# A minibinder interface on a Leptospira GDSL-like protein

A proline lodged in a helix is the most distinctive residue of this site on a GDSL-like protein from Leptospira. Around it lies a largely helical surface of small nonpolar side chains, threonines and lysines. All structures and binding effects described here are presumably sensible estimates from structure prediction, and none has been measured.

The target, possibly one domain of the protein, is: MKRSEFIVTLLSFLLFIDCYSEKHAQDLTALLPQGASIPVAIIGDSLCERSQAFDLSDGLGSHFQVLNVCVTGSTVPDWLQNVDRALTNSPKIVIIELGTNDVSSYPTSQFPANYDRLLSSISLKTDAIILVTVLPPPLDPGFRTAVLQINTYLKSLSTAHPIADMETPFLQTENTIPLYPQTDPIHPDPAGIAIMKAVYIKQIGKISGLSL

The starting 70-residue binder is: FPFNLNVVHEEGPMSPEMEADVDKAASIFKKIQALDEPNEELEQELKDVIRYIYENFGAVVFLMKDDDDN

Co-folded model of the target and the binder:
Amino acid sequence: MKRSEFIVTLLSFLLFIDCYSEKHAQDLTALLPQGASIPVAIIGDSLCERSQAFDLSDGLGSHFQVLNVCVTGSTVPDWLQNVDRALTNSPKIVIIELGTNDVSSYPTSQFPANYDRLLSSISLKTDAIILVTVLPPPLDPGFRTAVLQINTYLKSLSTAHPIADMETPFLQTENTIPLYPQTDPIHPDPAGIAIMKAVYIKQIGKISGLSL
Amino acid sequence: FPFNLNVVHEEGPMSPEMEADVDKAASIFKKIQALDEPNEELEQELKDVIRYIYENFGAVVFLMKDDDDN
């Protein structure tokens, strides 16, 4: 991951400066038509679907086009069979927001292997930068324990992928204001979604070099 | 202290009352950043202002880890 705030023309210029980064260079300065937007896809579950992709279309503005193909209840194995669905807009950034349903469907010990397969499947089909979500810890005790466990693995991916860390701000804030509805300890309330949105926007700004 | 203070609020400019309280939170945070050691009193004061801003304005003030070298 490489760069700061840029416009499309400046991003193209910086690619020539980055020639020392070969096929692994994430290239948001790919030549887009004038006036075109940067395609972003999100692979996610009910956290994404219920929030209309964390309201990212609004937050990112007209320089980005967000493809929301999130599916309530979906798991990493579900998406292994459906990766092409997330790639239809030829994304430059793919956000993955999965794991909450996996902890209730599969032993947590299987999550790294399943997630690695998903990462590999995406990487074989696109040069998009994959933005990994470290998940917001639910308040439901069973989900919380398991999510915190898989988050250890997700954080370890920072060596190869940018990270949207939801765990840190949720743990810092949850004792000060509520981040989950009284009746739903798994799906964040509007304040929790606002935090997730802000974290995604900051990471996408960093990835794209745009001031957002 | 490797965190940055972030504010999320509804669209449009902040009211003067909201801005004053956000400025208060920022001032407390700056004091915390300037210290060599944790200060429990300042941290609690910050949390109290964050809660107040949320309860009175619906705005979310939160800390996010600084990742300047990324």

The binder meets the target with two strands, its second helix and adjoining loops. Each mutant is compared with the reference, the best design up to that point. Changes are always in the binder, and residues numbered up to 70 are the binder's unless assigned to the target. All higher numbers are the target's.

## The nonpolar patch and its border

The mutant V8T, V60E, N70K comes out far behind in the prediction, with no reliable placement on the target. In the reference, loop residue Val60 rests against the target's Ile177, Ala191 and Ile195, Val8 touches Ala194, and Asn70 has no lasting partner. Forcing a carboxylate into the nonpolar surroundings of position 60 is the likeliest cost, though the changes are not separated.

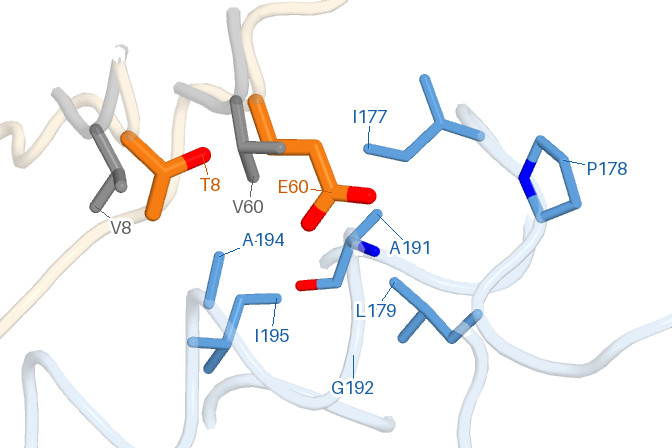
V60E and V8T laid onto the earlier pose near target Ile177, Ala191, Ala194 and Ile195, with old side chains gray, new ones orange and target residues blue. Only one of the repeated predictions is pictured each time, with dashes for its possible hydrogen bonds; only those that persist from model to model count as bonds in the text.

M64E, in the second strand, is predicted to be beneficial. Met64 lies against the target's Val199 and Lys202, whereas Glu64 keeps only the lysine and forms a salt bridge with it. The pose shifts, so that Phe62 reaches Val199 while Tyr54 leaves Pro178. The position seems to suit a side chain that can both lie alongside the lysine and pair with its charge. This mutant becomes the reference.

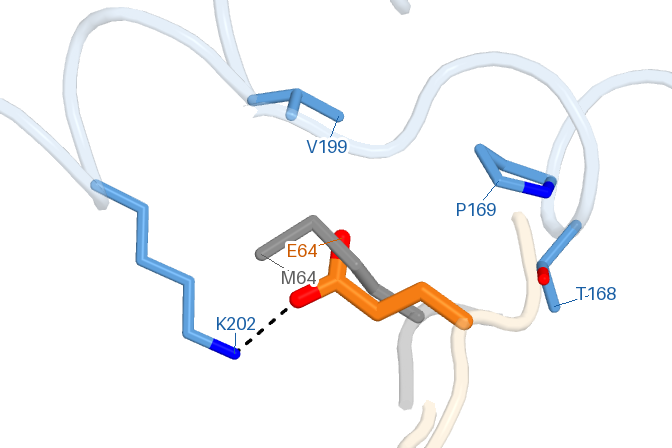
M64E beside target Val199 and Lys202.

With F3Y, F62Y and L63P, the modelled interface deteriorates. In a shifted pose, first-strand Tyr3 only grazes the target's Thr168 and Gln172, where Phe3 sat firmly. Tyr62 retains Pro169 and Ile195 but loses Ala198 and Val199, and Pro63 still meets Gln172. The added hydroxyls may disturb close packing, and proline removes a backbone NH from a strand.

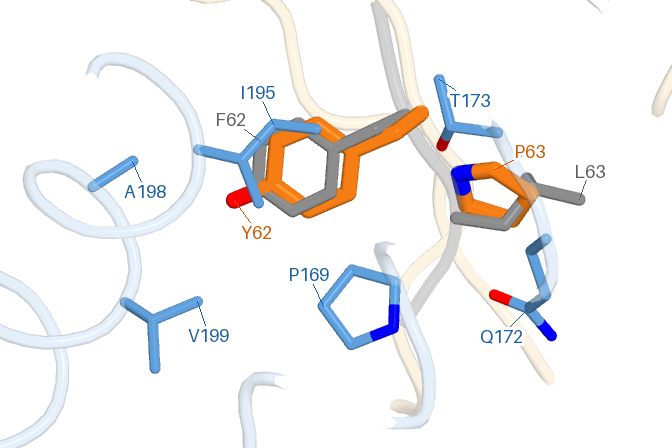
F62Y and L63P with target Pro169, Gln172, Ile195, Ala198 and Val199.

## The loops and the second helix

The loop changes E10D and E11K are predicted to be neutral together. Neither position holds a steady target contact before or after, which may explain why even a charge reversal passes without effect. Phe62 slips off the target's Val199, and the reference stays as it is.

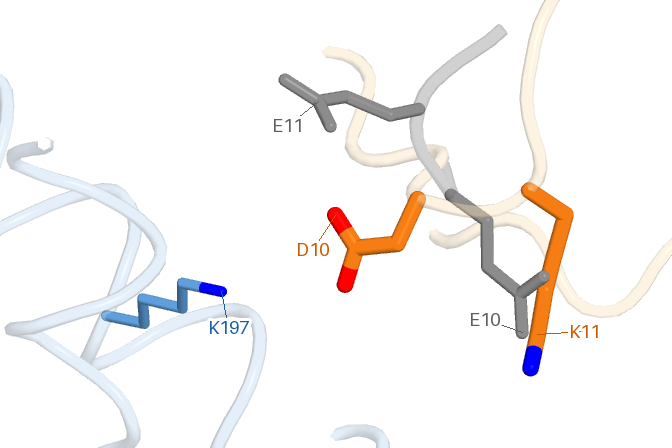
E10D and E11K near target Lys197, with the old binder laid onto the new pose.

K47E, Y54F and F62I are predicted to be strongly deleterious, and the model cannot settle on a pose. All three alter contacting residues: helical Lys47 lies against the target's Thr176, Tyr54 against Ile177 and Ala191, and Phe62 spans Pro169, Ile195, Ala198 and Val199. A smaller, branched isoleucine may be unable to cover that span, but either helix change could contribute.

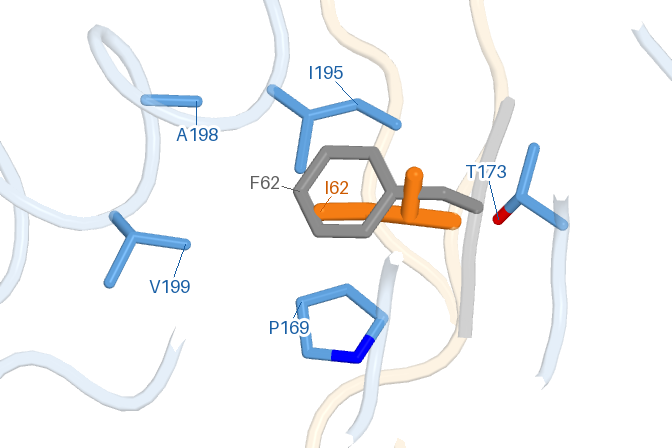
F62I among target Pro169, Ile195, Ala198 and Val199.

The mutant F3H, V60W, D67S also falls far behind in the prediction and has no dependable pose. It makes the ring facing the target's Thr168 and Gln172 more polar and removes the salt bridge from loop residue Asp67 to Lys206. It also puts tryptophan where valine fits against Ala191 and Ile195, a space that may be too tight for it.

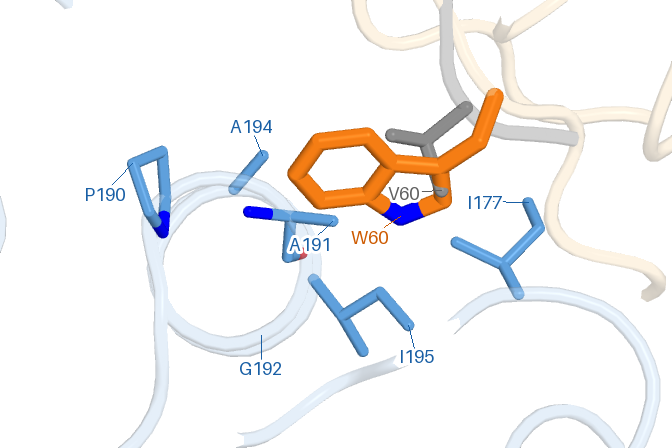
V60W laid onto the earlier pose, near target Ile177, Ala191 and Ile195.

## The strands and their surroundings

The modelled interface deteriorates with K47R and E64R. The pose shifts, but Arg47 meets the target's Thr176 as lysine did. Arg64 still lies alongside Lys202, now with a like charge in place of the salt bridge. Repulsion is the natural inference, and it agrees with the earlier gain from glutamate.

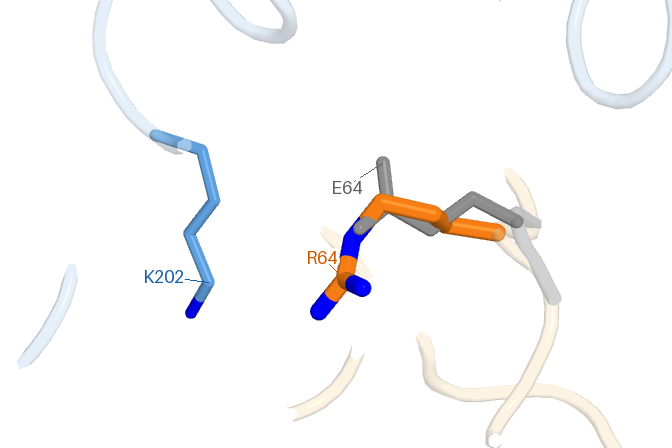
E64R beside target Lys202, with the old binder laid onto the new pose.

F3R, I50L and K65E come out behind in the prediction. Arg3 gives up the phenylalanine's hold on the target's Thr168 and Gln172. Helical Ile50 nestles against Thr176 and Ile177, whereas Leu50 merely brushes Thr176. Position 65 trades a faint contact with Thr168 for one with Lys202, and the shifted pose brings Glu10 near the like-charged target Asp55. Lost packing plausibly accounts for much of the decline.

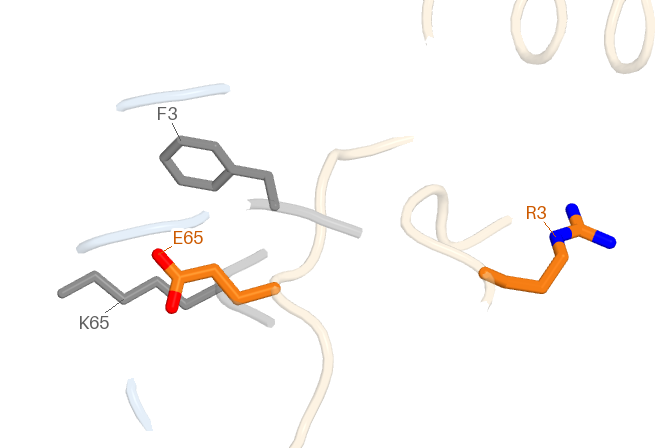
F3R and K65E, with the old binder laid onto the new pose and no target residue close enough to be drawn.

The pair E40P and A59V is predicted to be beneficial. Neither position 40, in the second helix, nor position 59, in a loop, engages the target steadily before or after, so their contacts do not explain the gain. The pose does shift, perhaps through an effect on the binder's own shape. Both changes are carried into the new reference.

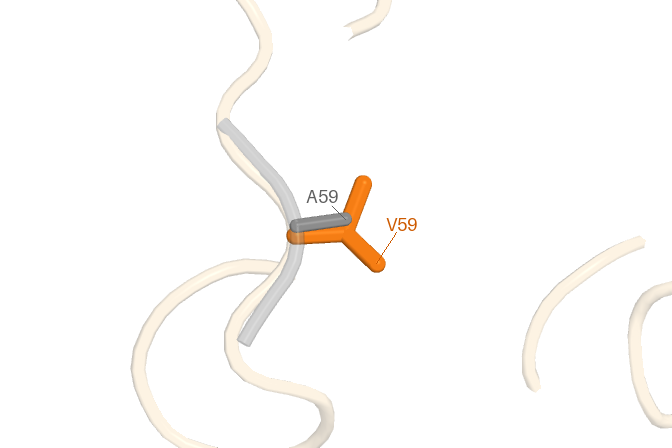
A59V, with no target residue close enough to be drawn.

With F3Y and L63P, the modelled interface deteriorates sharply. Tyr3 gains a hydrogen bond to the target's Gln172 but leaves Thr168. Pro63 only skims Pro169, Gln172 and Thr173, where leucine sat against Gln172. As the pose shifts, Val60 gains Ile177 and Ile50 loses it. Strand distortion by proline is a plausible cause, although the tyrosine may share the blame.

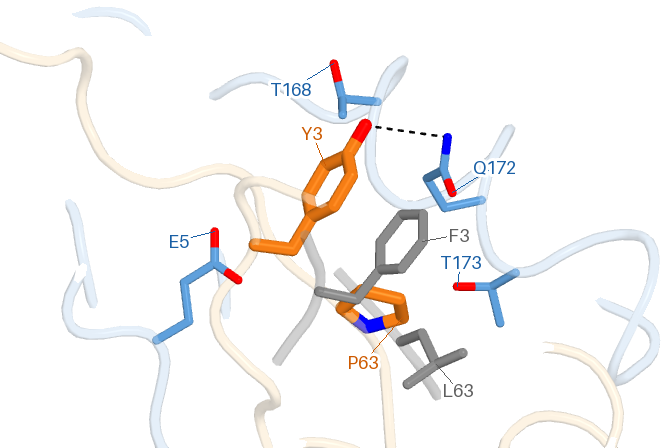
L63P and F3Y with target Thr168, Gln172 and Thr173.

R51Q with E64V is predicted to be severely deleterious, leaving no trustworthy placement. In the reference, helical Arg51 leans on the target's Thr176 and hydrogen-bonds to the backbone of Asn175 and Thr176. Glutamine is shorter and may not reach, while valine cannot form the salt bridge to Lys202. Polar anchors in separate parts of the interface are thus altered at once.

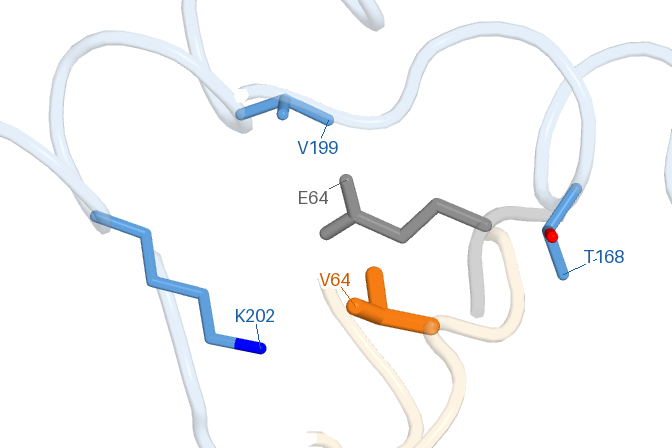
E64V near target Thr168, Val199 and Lys202.

## The loop at position 10 and the helix face

The mutant E10Y, R51L, Y54K comes out behind in the prediction and adopts a different pose. Glu10, which in the present reference forms a salt bridge with the target's Lys197, gives way to a tyrosine lying on Pro190, Ala191 and Ala194. Lys54 keeps Ile177 and Ala191, adding a salt bridge to Asp189 and a hydrogen bond to the Pro178 backbone. Leu51 touches Ile177 but cannot make the arginine's hydrogen bonds. The new contacts apparently fail to repay those lost.

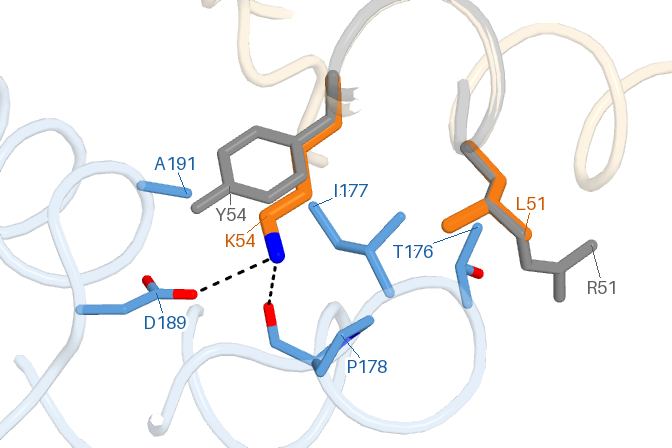
Y54K and R51L near target Thr176, Ile177, Pro178 and Asp189, with the old binder laid onto the new pose.

F3M, E10Y and Y54F are together predicted to be deleterious. In a shifted pose, Met3 keeps the target's Gln172 but not Thr168, and Tyr10 exchanges the Lys197 salt bridge for glancing contacts with Pro190, Ala191 and Ala194. Phe54 preserves the contacts with Ile177 and Ala191, so the loss more probably arises at position 3 or 10.

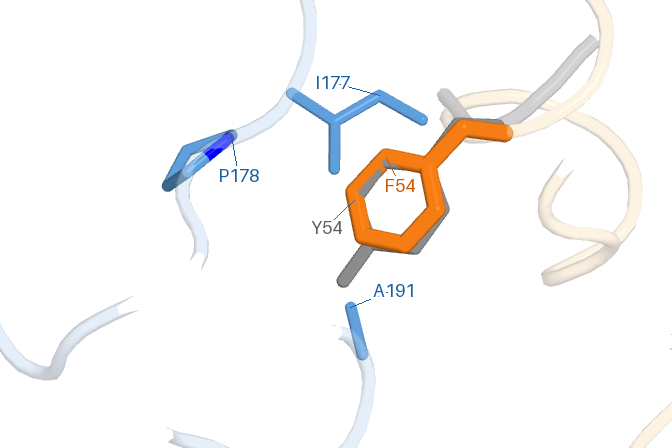
Y54F with target Ile177, Pro178 and Ala191.

E10I and V60G put the design far behind in the prediction, with no pose the model can support. Isoleucine cannot pair with the target's Lys197, and glycine leaves no side chain against Ala191 and Ile195. Glutamate, tryptophan and glycine at position 60 each accompany a loss of pose, suggesting a need for modest nonpolar bulk, though none is tested alone.

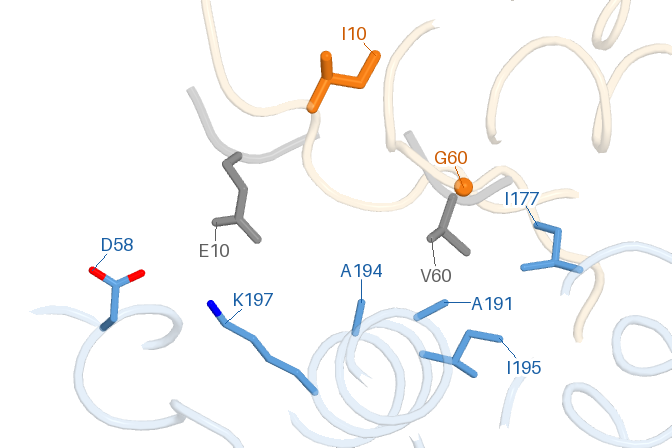
E10I and V60G laid onto the earlier pose, near target Ala191, Ile195 and Lys197.

The modelled interface improves with E10Q, K47H and N70D. His47 hydrogen-bonds to the target's Thr176, which Lys47 hardly reaches in the reference. Gln10 loses the Lys197 salt bridge, evidently a dispensable one, and position 70 remains without a steady partner. The shifted pose places Glu11 near the like-charged target Asp58. The histidine's bond is the most visible gain, but the credit cannot be assigned, and all three changes enter the reference.

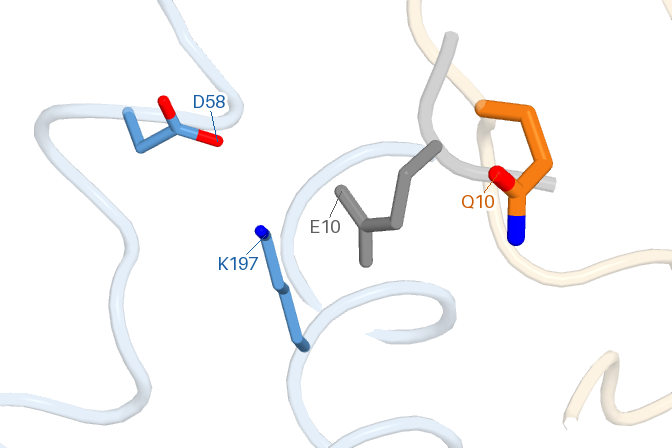
E10Q with target Asp58 and Lys197.

## The strand aromatics and the loop charge

F62Y alone is predicted to be deleterious. The tyrosine keeps the target's Pro169, Ile195 and Ala198 but loses Val199. Since the only chemical difference is a hydroxyl, this nonpolar patch appears to accommodate a polar tip poorly.

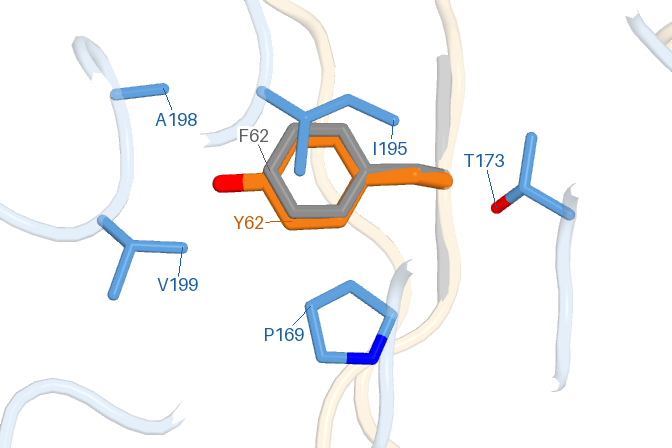
F62Y among target Pro169, Ile195, Ala198 and Val199.

E11K alone is neutral in the prediction. It turns the like-charge approach to the target's Asp58 into a salt bridge, which might be expected to help. A loop charge at the periphery may be too well screened by water to matter, and the reference keeps Glu11.

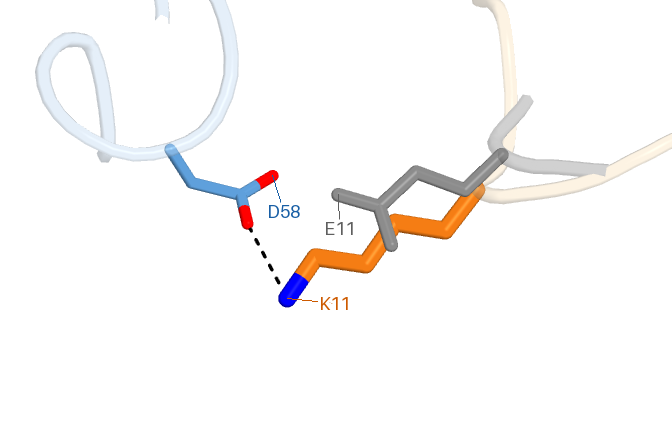
E11K beside target Asp58.

The mutant combining F3Y and F62Y comes out behind in the prediction. Tyr3 retains the target's Thr168 and Gln172 and adds a hydrogen bond to the latter, while His47 settles against Thr176. Tyr62 again misses Val199. These gains do not rescue F62Y, and the result says little about whether Tyr3 is itself harmful.

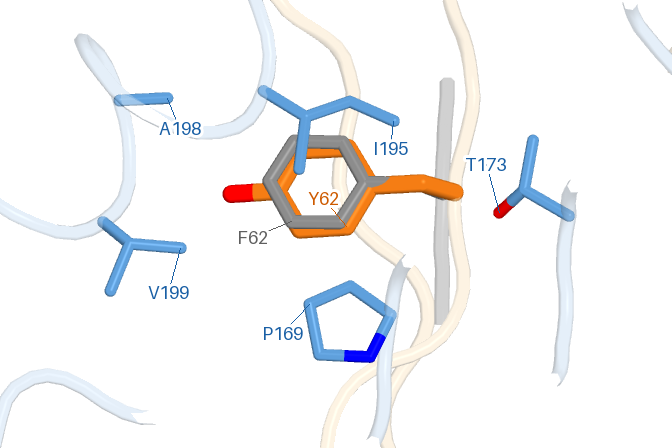
F62Y, in the double mutant, with target Pro169, Ile195, Ala198 and Val199.

## What the target asks of a binder

The best design carries E10Q, E40P, K47H, A59V, M64E and N70D. It comes out far ahead of the start in the prediction, with a confidently modelled interface.

Its sequence is: FPFNLNVVHQEGPMSPEMEADVDKAASIFKKIQALDEPNPELEQELHDVIRYIYENFGVVVFLEKDDDDD

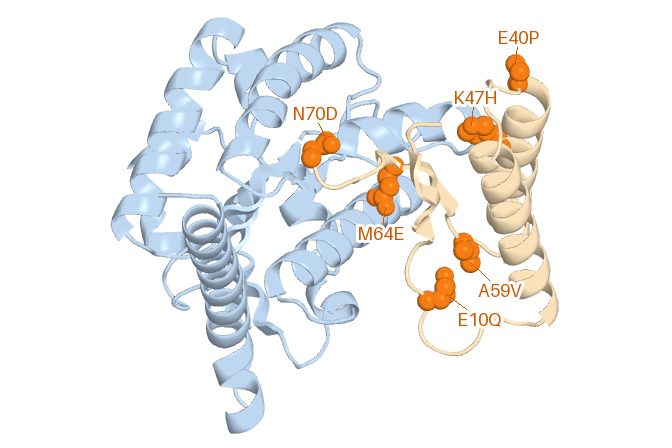
The final complex, with the target pale blue, the binder pale orange and side chains that differ from the start as orange spheres.

The predictions favor a nonpolar centre, with phenylalanine at binder position 62 across the target's Pro169, Ile195, Ala198 and Val199, and a compact valine at 60 against Ala191 and Ile195. At its border they favor an acidic residue at 64, paired with Lys202. The preferences at 62 and 64 are the firmest, since single changes support them.

Combined changes suggest keeping Phe3 against the target's Thr168 and Gln172, and Leu63 against Gln172. Along the binder's helix, the favored arrangement has Ile50 and an aromatic residue at 54 covering Ile177, with His47 and Arg51 hydrogen-bonding to Thr176.

The predictions argue against a hydroxyl on the ring at 62 and, less directly, against a positive charge at 64, proline at 63, and charge, great bulk or glycine at 60. Salt bridges from positions 10 and 11 appear to offer little, and are not worth pursuing at the expense of the central packing.